The surface this binder covered was mostly one face of a long helix, lined with aromatic and aliphatic side chains, together with a neighbouring helical patch. It belonged to a YbaB/EbfC family DNA-binding protein from Occultella.

The target sequence: MSWQAGYEESLSKLEALTEIATTRASAMQGANARLGGVRIESWSPQRDVKVVIDSTGLIQDVEFTEAATRSSPLALNRGLMRAHDDALRALAAQVEEIAADELADSPELRESLQSTYRNGLPQRVFDDASE

The starting design, a two-helix minibinder of 70 residues: MTPEEKDKAFALLLKKIDDLEKIMEDSIKAIRNSSLSEQIKSQLRKDLAKEDIPALRALRENAEAVKNAN

Co-folded model of the target and the binder:
């Protein structure tokens, strides 16, 4: 009965692929849900500027304290850029954790997500020639 | 083990394959609609499609070949 052996092999392969695919889909849904909840706040070194980002790395809010009214425009600029850069670094670290937690059983997808955040976000590091 | 039982078995198998394909497609749609950046969405969709979707297509082709070969 040659078709029965082939049928059983196909069914076994389908069951294995179903387990892999549904586990991966559930893991990606979990990772996406946690990324959607990411909110990172980072202060400038002088604490006159706070930057808030989400999982995209785009600035969602900026807060200037009263002290900022006494900072030079250059100091505010440098502080804002540093706060955003620090926030992006914190984002990459949080994504490392989310990927490790949610994609533990999907190492290729885990590495892809971690690598994307390490290498694919706007990571503009300006010269640190402070004045 | 009748011809009717064979036909019913393969119909069920192919339906399960179709259902799994829909799950994979819905996962890609969910990634597309997420709040992730476009670069990340593209990379995640490419990674998901690189292994799972081709394996499913090969499985469907093999299942149909087994059905038709006796």
């Amino acid at each position: 009965m040659s078709w029965q052996a082939g049928y059983e092999e196909s069914l076994s392969k389908l069951e294995a692929l179903t387990e892999i695919a549904t586990t991966r889909a559930s893991a990606m849904q979990g990772a996406n849900a946690r990324l959607g909840g990411v909110r990172i706040e980072s202060w400038s070194p002088q604490r006159d500027v706070k930057v808030v980002i989400d999982s995209t790395g785009l600035i969602q809010d900026v807060e200037f304290t009263e002290a900022a009214t006494r900072s030079s425009p250059l100091a505010l600029n440098r502080g804002l850029m540093r706060a955003h850069d620090d926030a992006l670094r914190a984002l990459a670290a949080q994504v490392e954790e989310i990927a490790a937690d949610e994609l533990a059983d999907s190492p290729e997808l885990r590495e892809s997500l971690q690598s994307t955040y390490r290498n694919g976000l706007p990571q503009r590091v300006f010269d640190d020639a402070s004045e | 083990m009748t011809p009717e039982e064979k036909d019913k078995a393969f119909a069920l198998l192919l339906k399960k394959i179709d259902d799994l394909e829909k799950i994979m497609e819905d996962s890609i749609k969910a990634i597309r609609n997420s709040s992730l950046s476009e670069q990340i969405k593209s990379q995640l969709r490419k990674d998901l499609a690189k292994e799972d979707i081709p394996a499913l297509r090969a499985l469907r082709e093999n299942a149909e070949a087994v059905k038709n070969a006796n």

Every structure and binding effect described here was predicted by computation, and none was measured at the bench. Each mutant was made from the best binder so far, the parent, and compared with it.

We began in the binder's second helix with glutamine 43 to asparagine, which left predicted binding about the same. Either amide only grazed the target's Ser112, and the parent stayed.

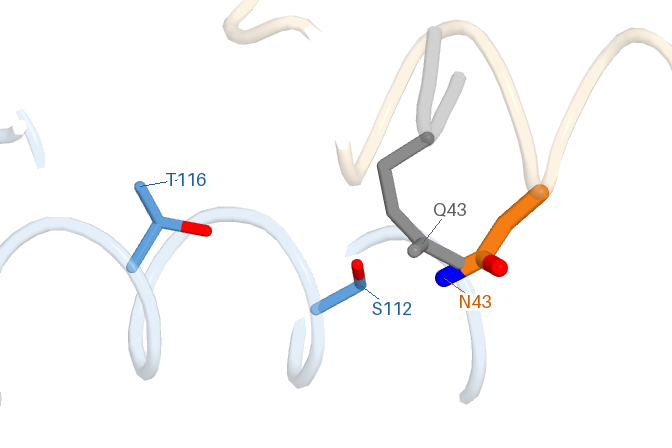
Glutamine 43 to asparagine beside target Ser112 and Thr116, with the old side chain gray, the new one orange and target residues blue. These views use one predicted model apiece and draw its polar contacts as dashes; the text follows the consensus of the predictions, so the two can differ.

Leucine 13 to alanine, in the first helix, was predicted to bind far more weakly and was dropped. The leucine had rested against the target's Tyr7, Ser10 and Leu11, whereas the mutant could not be placed reliably. This parent apparently depended on that packing.

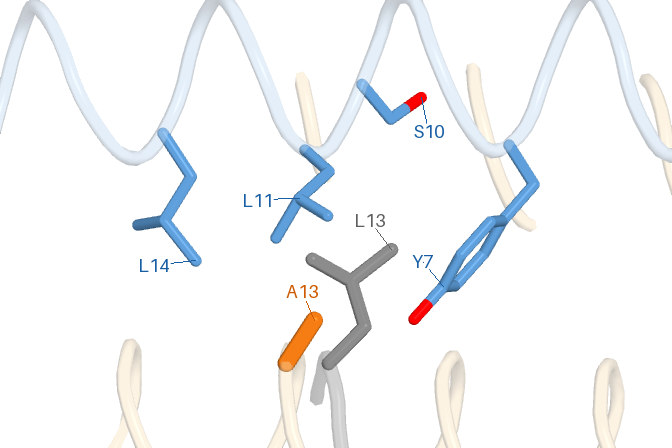
Leucine 13 to alanine, overlaid on the parent's pose, with target Tyr7, Ser10, Leu11 and Leu14.

Lysine 50 to isoleucine, in the second helix, made little predicted difference. Neither side chain held a lasting contact with the target, and lysine remained.

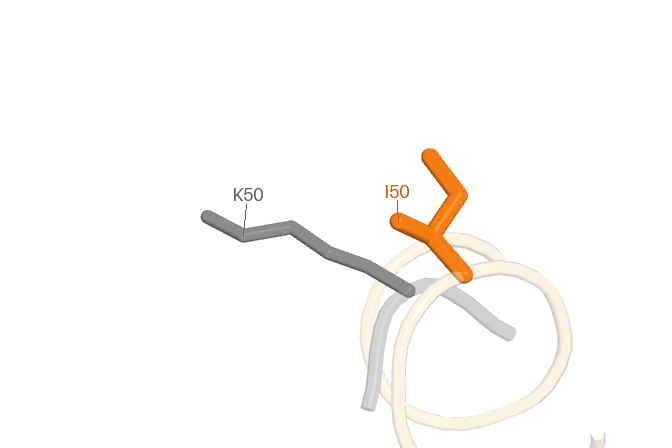
Lysine 50 to isoleucine, with the parent overlaid on the mutant's pose.

Alanine 30 to isoleucine, in the first helix, gave a better predicted binder. Alanine had no consistent partner, but isoleucine reached the target's Ala25, Met28 and Gln29, probably burying surface that a methyl group left open. The backbone of binder Ser35 also gained a hydrogen bond to target Ser55. This mutant became the parent.

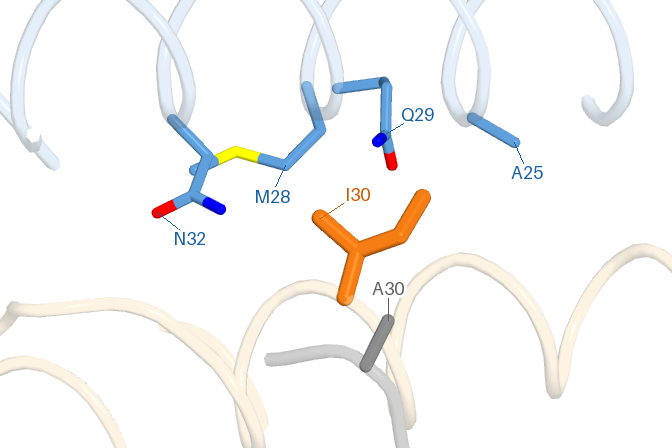
Alanine 30 to isoleucine, with target Ala25, Met28, Gln29 and Asn32.

With aspartate 47 to glutamate, in the second helix, predicted binding held level. The longer acid exchanged a hydrogen bond to target Ser112 for packing against Glu108 and Leu109, seemingly an even trade, and was not kept.

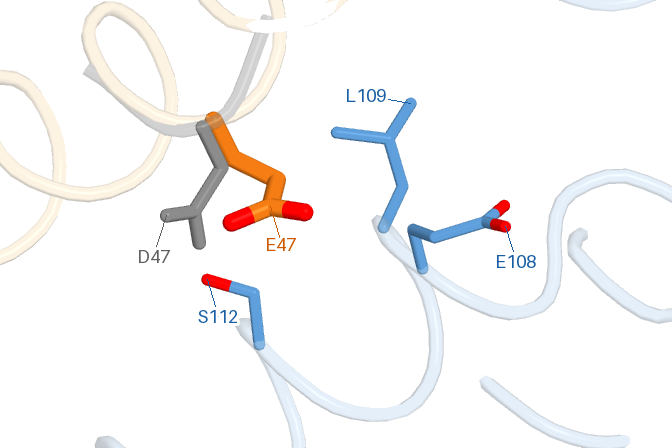
Aspartate 47 to glutamate, with target Glu108, Leu109 and Ser112.

Leucine 12 to glutamate, in the first helix, was predicted to bind much like the parent, which stayed. The leucine had only brushed target Tyr7, so there was presumably little to lose when glutamate made no stable contact.

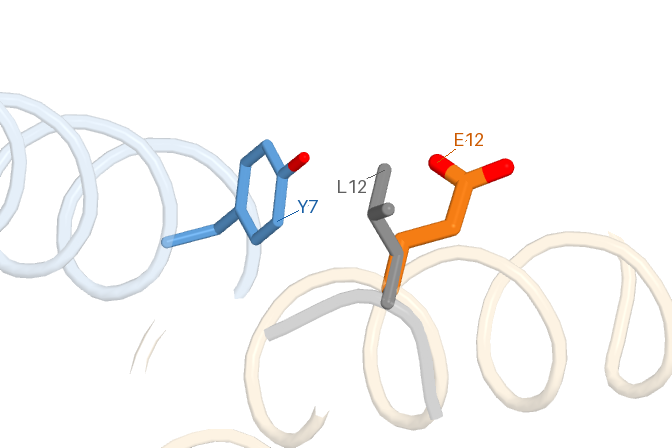
Leucine 12 to glutamate, with target Tyr7.

Serine 27 to valine, also in the first helix, was predicted to bind more tightly. Serine had skimmed the target's Ala21, Arg24 and Ala25, while valine settled against the last two. A branched, nonpolar group plausibly suited the alanine's methyl and the arginine's hydrocarbon stem. Binder Glu51 also gained a salt bridge to that arginine, and the valine was carried forward.

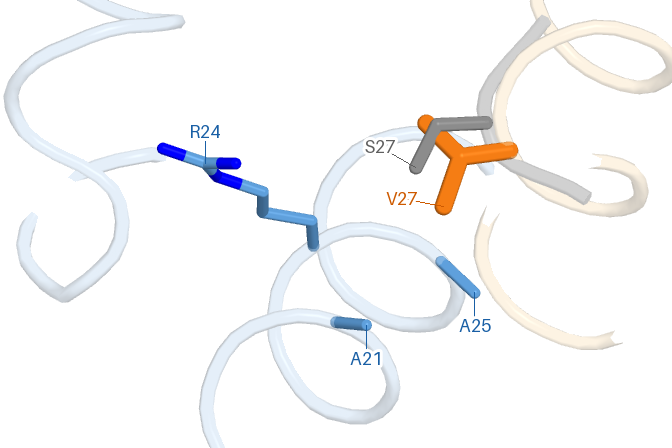
Serine 27 to valine, with target Ala21, Arg24 and Ala25.

Leucine 20 to lysine, midway along the first helix, produced a far poorer predicted binder and was discarded. Leucine had nestled among the target's Leu14, Leu17 and Thr18; with lysine, no dependable binding arrangement emerged. The likely cost was pushing a charge into a largely oily patch.

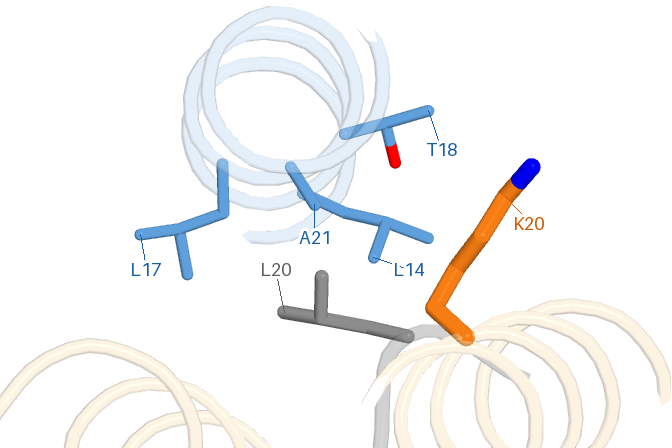
Leucine 20 to lysine, overlaid on the parent's pose, with target Leu14, Leu17, Thr18 and Ala21.

Leucine 12 to glutamate came up again, now in the parent carrying Val27, and predicted binding hardly moved. The faint touch on target Tyr7 went, as did binder Ala69's contact with target Trp3. Leucine stayed.

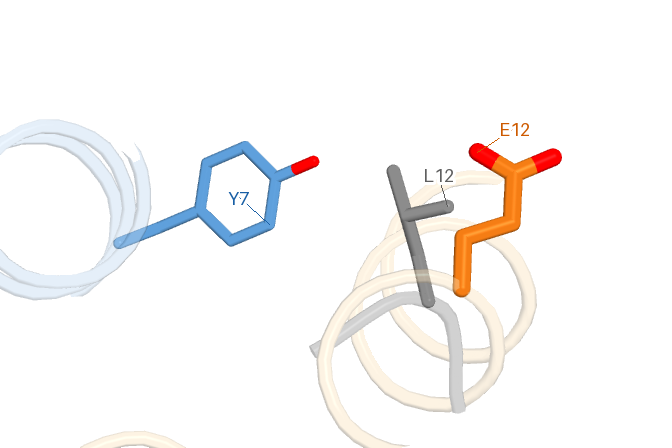
Leucine 12 to glutamate in the newer parent, with target Tyr7.

The next mutant combined lysine 6 to phenylalanine, alanine 9 to proline and leucine 13 to tyrosine, and was predicted to bind about as well as before. These first-helix positions kept their target partners: Trp3 for Phe6, Trp3 and Tyr7 for Pro9, and Tyr7, Ser10 and Leu11 for Tyr13, which added Leu14. The binder's Leu59 and Val66 lost contacts, however, and proline tends to strain helices, so gains and losses may have cancelled. None was kept.

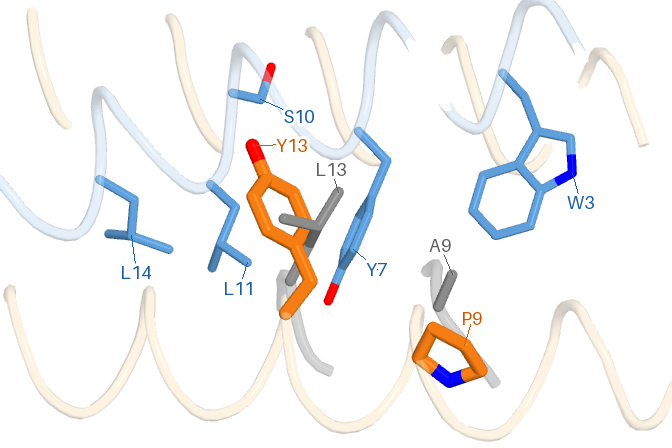
Leucine 13 to tyrosine and alanine 9 to proline, with target Trp3, Tyr7, Ser10, Leu11 and Leu14.

Leucine 13 to alanine, isoleucine 31 to valine and leucine 36 to alanine together left predicted binding roughly unchanged, and the parent stood. Ala13 scarcely reached target Tyr7 and Leu14, while Val31 still met target Met28. Ala36, in the loop between the helices, kept target Tyr117 but lost Leu35 and Leu113. So the alanine that had been so costly at position 13 was tolerated here. Perhaps Ile30 and Val27 now anchored the binder, or new hydrogen bonds to target Asn32 and Ser10 compensated; this mutant could not tell us which.

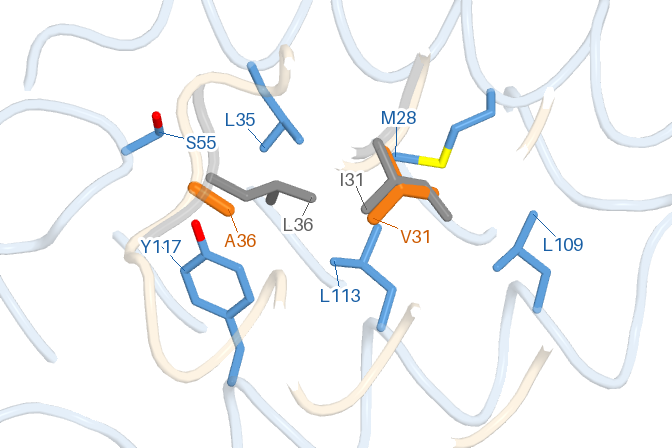
Leucine 36 to alanine and isoleucine 31 to valine, with target Met28, Leu35, Leu113 and Tyr117.

Isoleucine 23 to asparagine, leucine 36 to isoleucine and leucine 44 to phenylalanine made a much poorer predicted binder, which was set aside. In the first helix, Asn23 lost target Ala21. In the loop, Ile36 touched target Asn32 and Leu35 but gave up Leu113 and Tyr117. In the second helix, Phe44 shifted from target Ser112 and Leu113 to Arg24, Met28 and Leu109. Loosening the hold around Leu113 may have mattered, but no single substitution could be blamed.

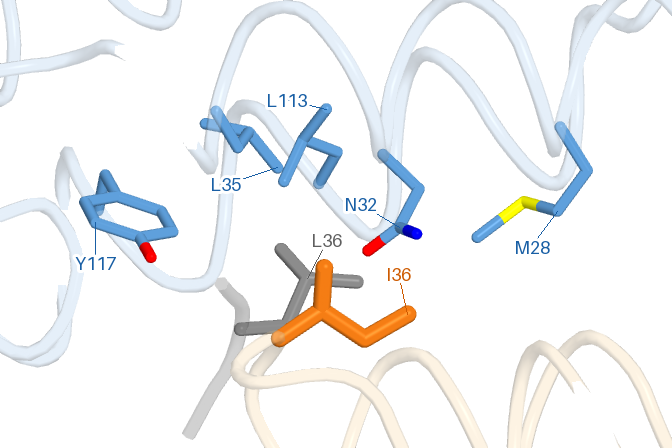
Leucine 36 to isoleucine, with target Met28, Asn32, Leu35, Leu113 and Tyr117.

Leucine 48 to phenylalanine, in the second helix, was predicted to bind much more weakly and was rejected. Leucine had bridged the target's Arg24 and Leu109. The ring kept only Arg24, and binder Val27 lost its own contact with that arginine, suggesting that a bulky, rigid group disturbed the local fit.

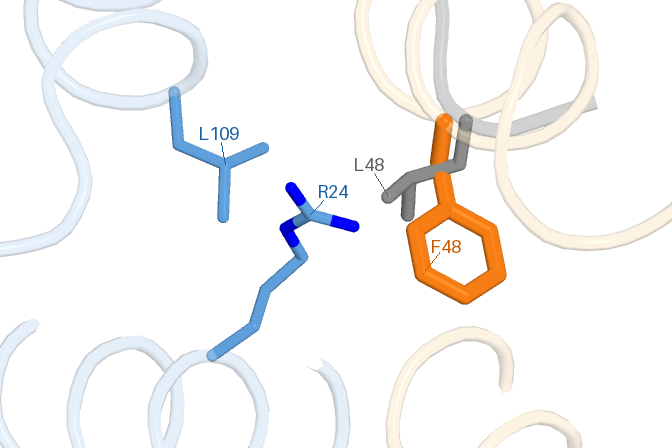
Leucine 48 to phenylalanine, with target Arg24 and Leu109.

Methionine 1 to arginine, serine 35 to arginine and isoleucine 40 to alanine made a better predicted binder, and all three passed into the parent. At the binder's tip, Arg1 lost methionine's contact with target Trp3. In the loop, Arg35 kept the backbone hydrogen bonds to target Asn32 and Ser55 and added packing against Leu35 and Gly36. Ala40, in the second helix, still touched target Thr116 and Tyr117, and binder Ser37 gained a backbone hydrogen bond to that tyrosine. A better-seated loop was one plausible reason, though the substitutions were never tested separately.

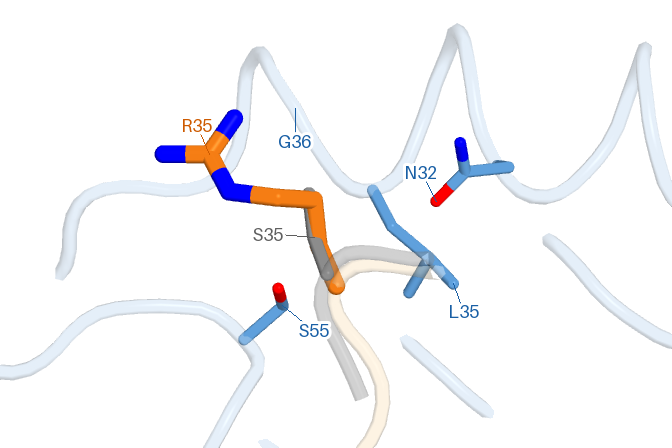
Serine 35 to arginine, with target Asn32, Leu35, Gly36 and Ser55.

Glutamate 38 to proline had no appreciable predicted effect and was not adopted. Glutamate had no regular partner, and proline only just reached target Thr56. The site lay at the start of the second helix, where proline is often tolerated.

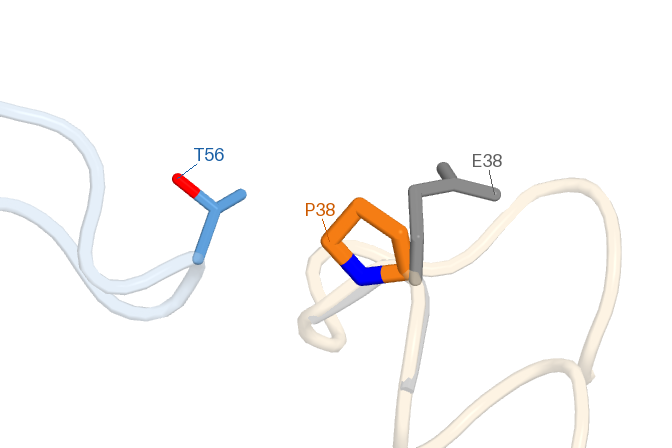
Glutamate 38 to proline, with target Thr56.

Isoleucine 23 to valine came out about even in predicted binding. Both lay against target Ala21, so the smaller nonpolar group seemed sufficient, but the parent was retained.

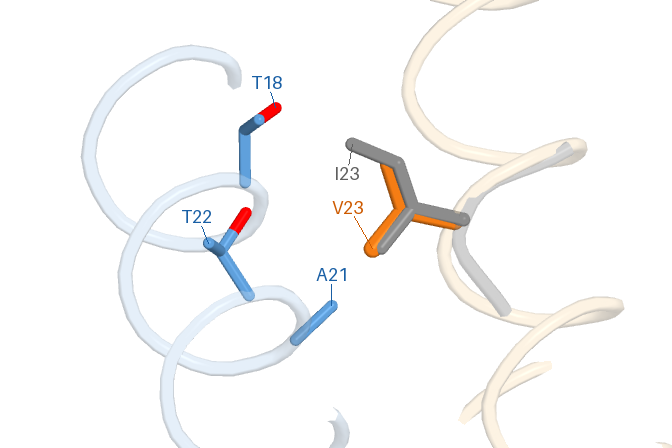
Isoleucine 23 to valine, with target Thr18, Ala21 and Thr22.

Leucine 20 to valine was predicted to bind about as tightly as the parent and did not replace it. Valine held target Leu17 and Thr18 while losing Leu14. Set beside the lysine result, this suggested that nonpolar character mattered more here than reach.

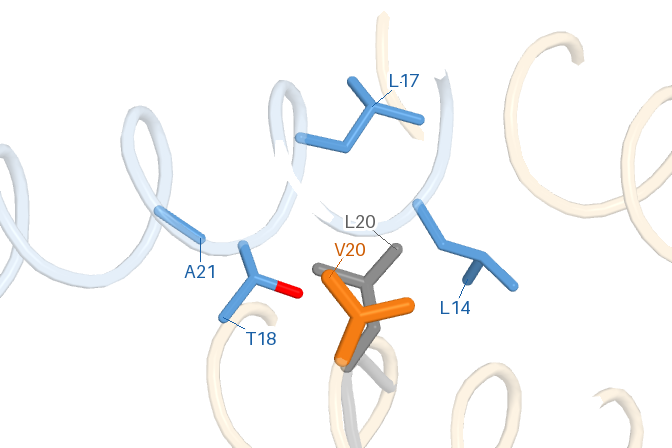
Leucine 20 to valine, with target Leu14, Leu17, Thr18 and Ala21.

The best design therefore carried alanine 30 to isoleucine, serine 27 to valine, methionine 1 to arginine, serine 35 to arginine and isoleucine 40 to alanine. It was a far better predicted binder than the starting design, with a confidently modelled interface.

Its sequence: RTPEEKDKAFALLLKKIDDLEKIMEDVIKIIRNSRLSEQAKSQLRKDLAKEDIPALRALRENAEAVKNAN

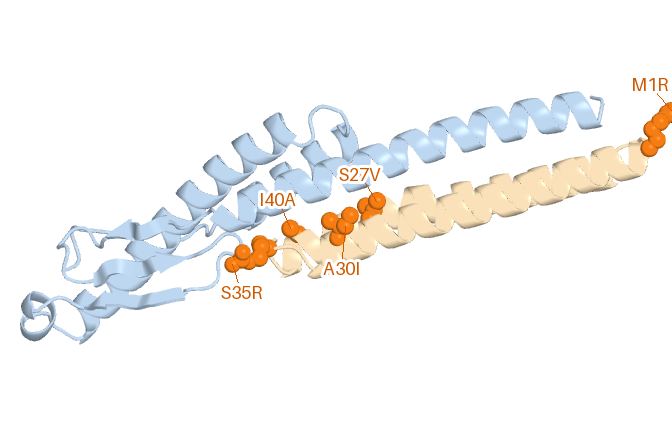
The final complex, with the target pale blue, the binder pale orange and the substituted side chains as orange spheres.

So what did this target want? The predictions favored a nonpolar stripe along the binder's first helix: Leu13, Leu20 and Ile23 against the target's long helix, extended by branched Val27 and Ile30 around target Ala25. They favored a loop that hydrogen-bonded through backbone to target Asn32, Ser55 and Tyr117, with binder Arg35 and Leu36 packed alongside. On the second helix, they favored keeping Leu44 and Leu48 against target Leu113 and Leu109, with binder Glu51 paired to target Arg24. Binder positions 12, 38, 43, 47 and 50 were indifferent to the substitutions tried. The things to avoid, by these predictions, were a lysine's charge at position 20, an aromatic ring at 48, the combined changes at 23, 36 and 44, and cutting position 13 back to alanine without support elsewhere.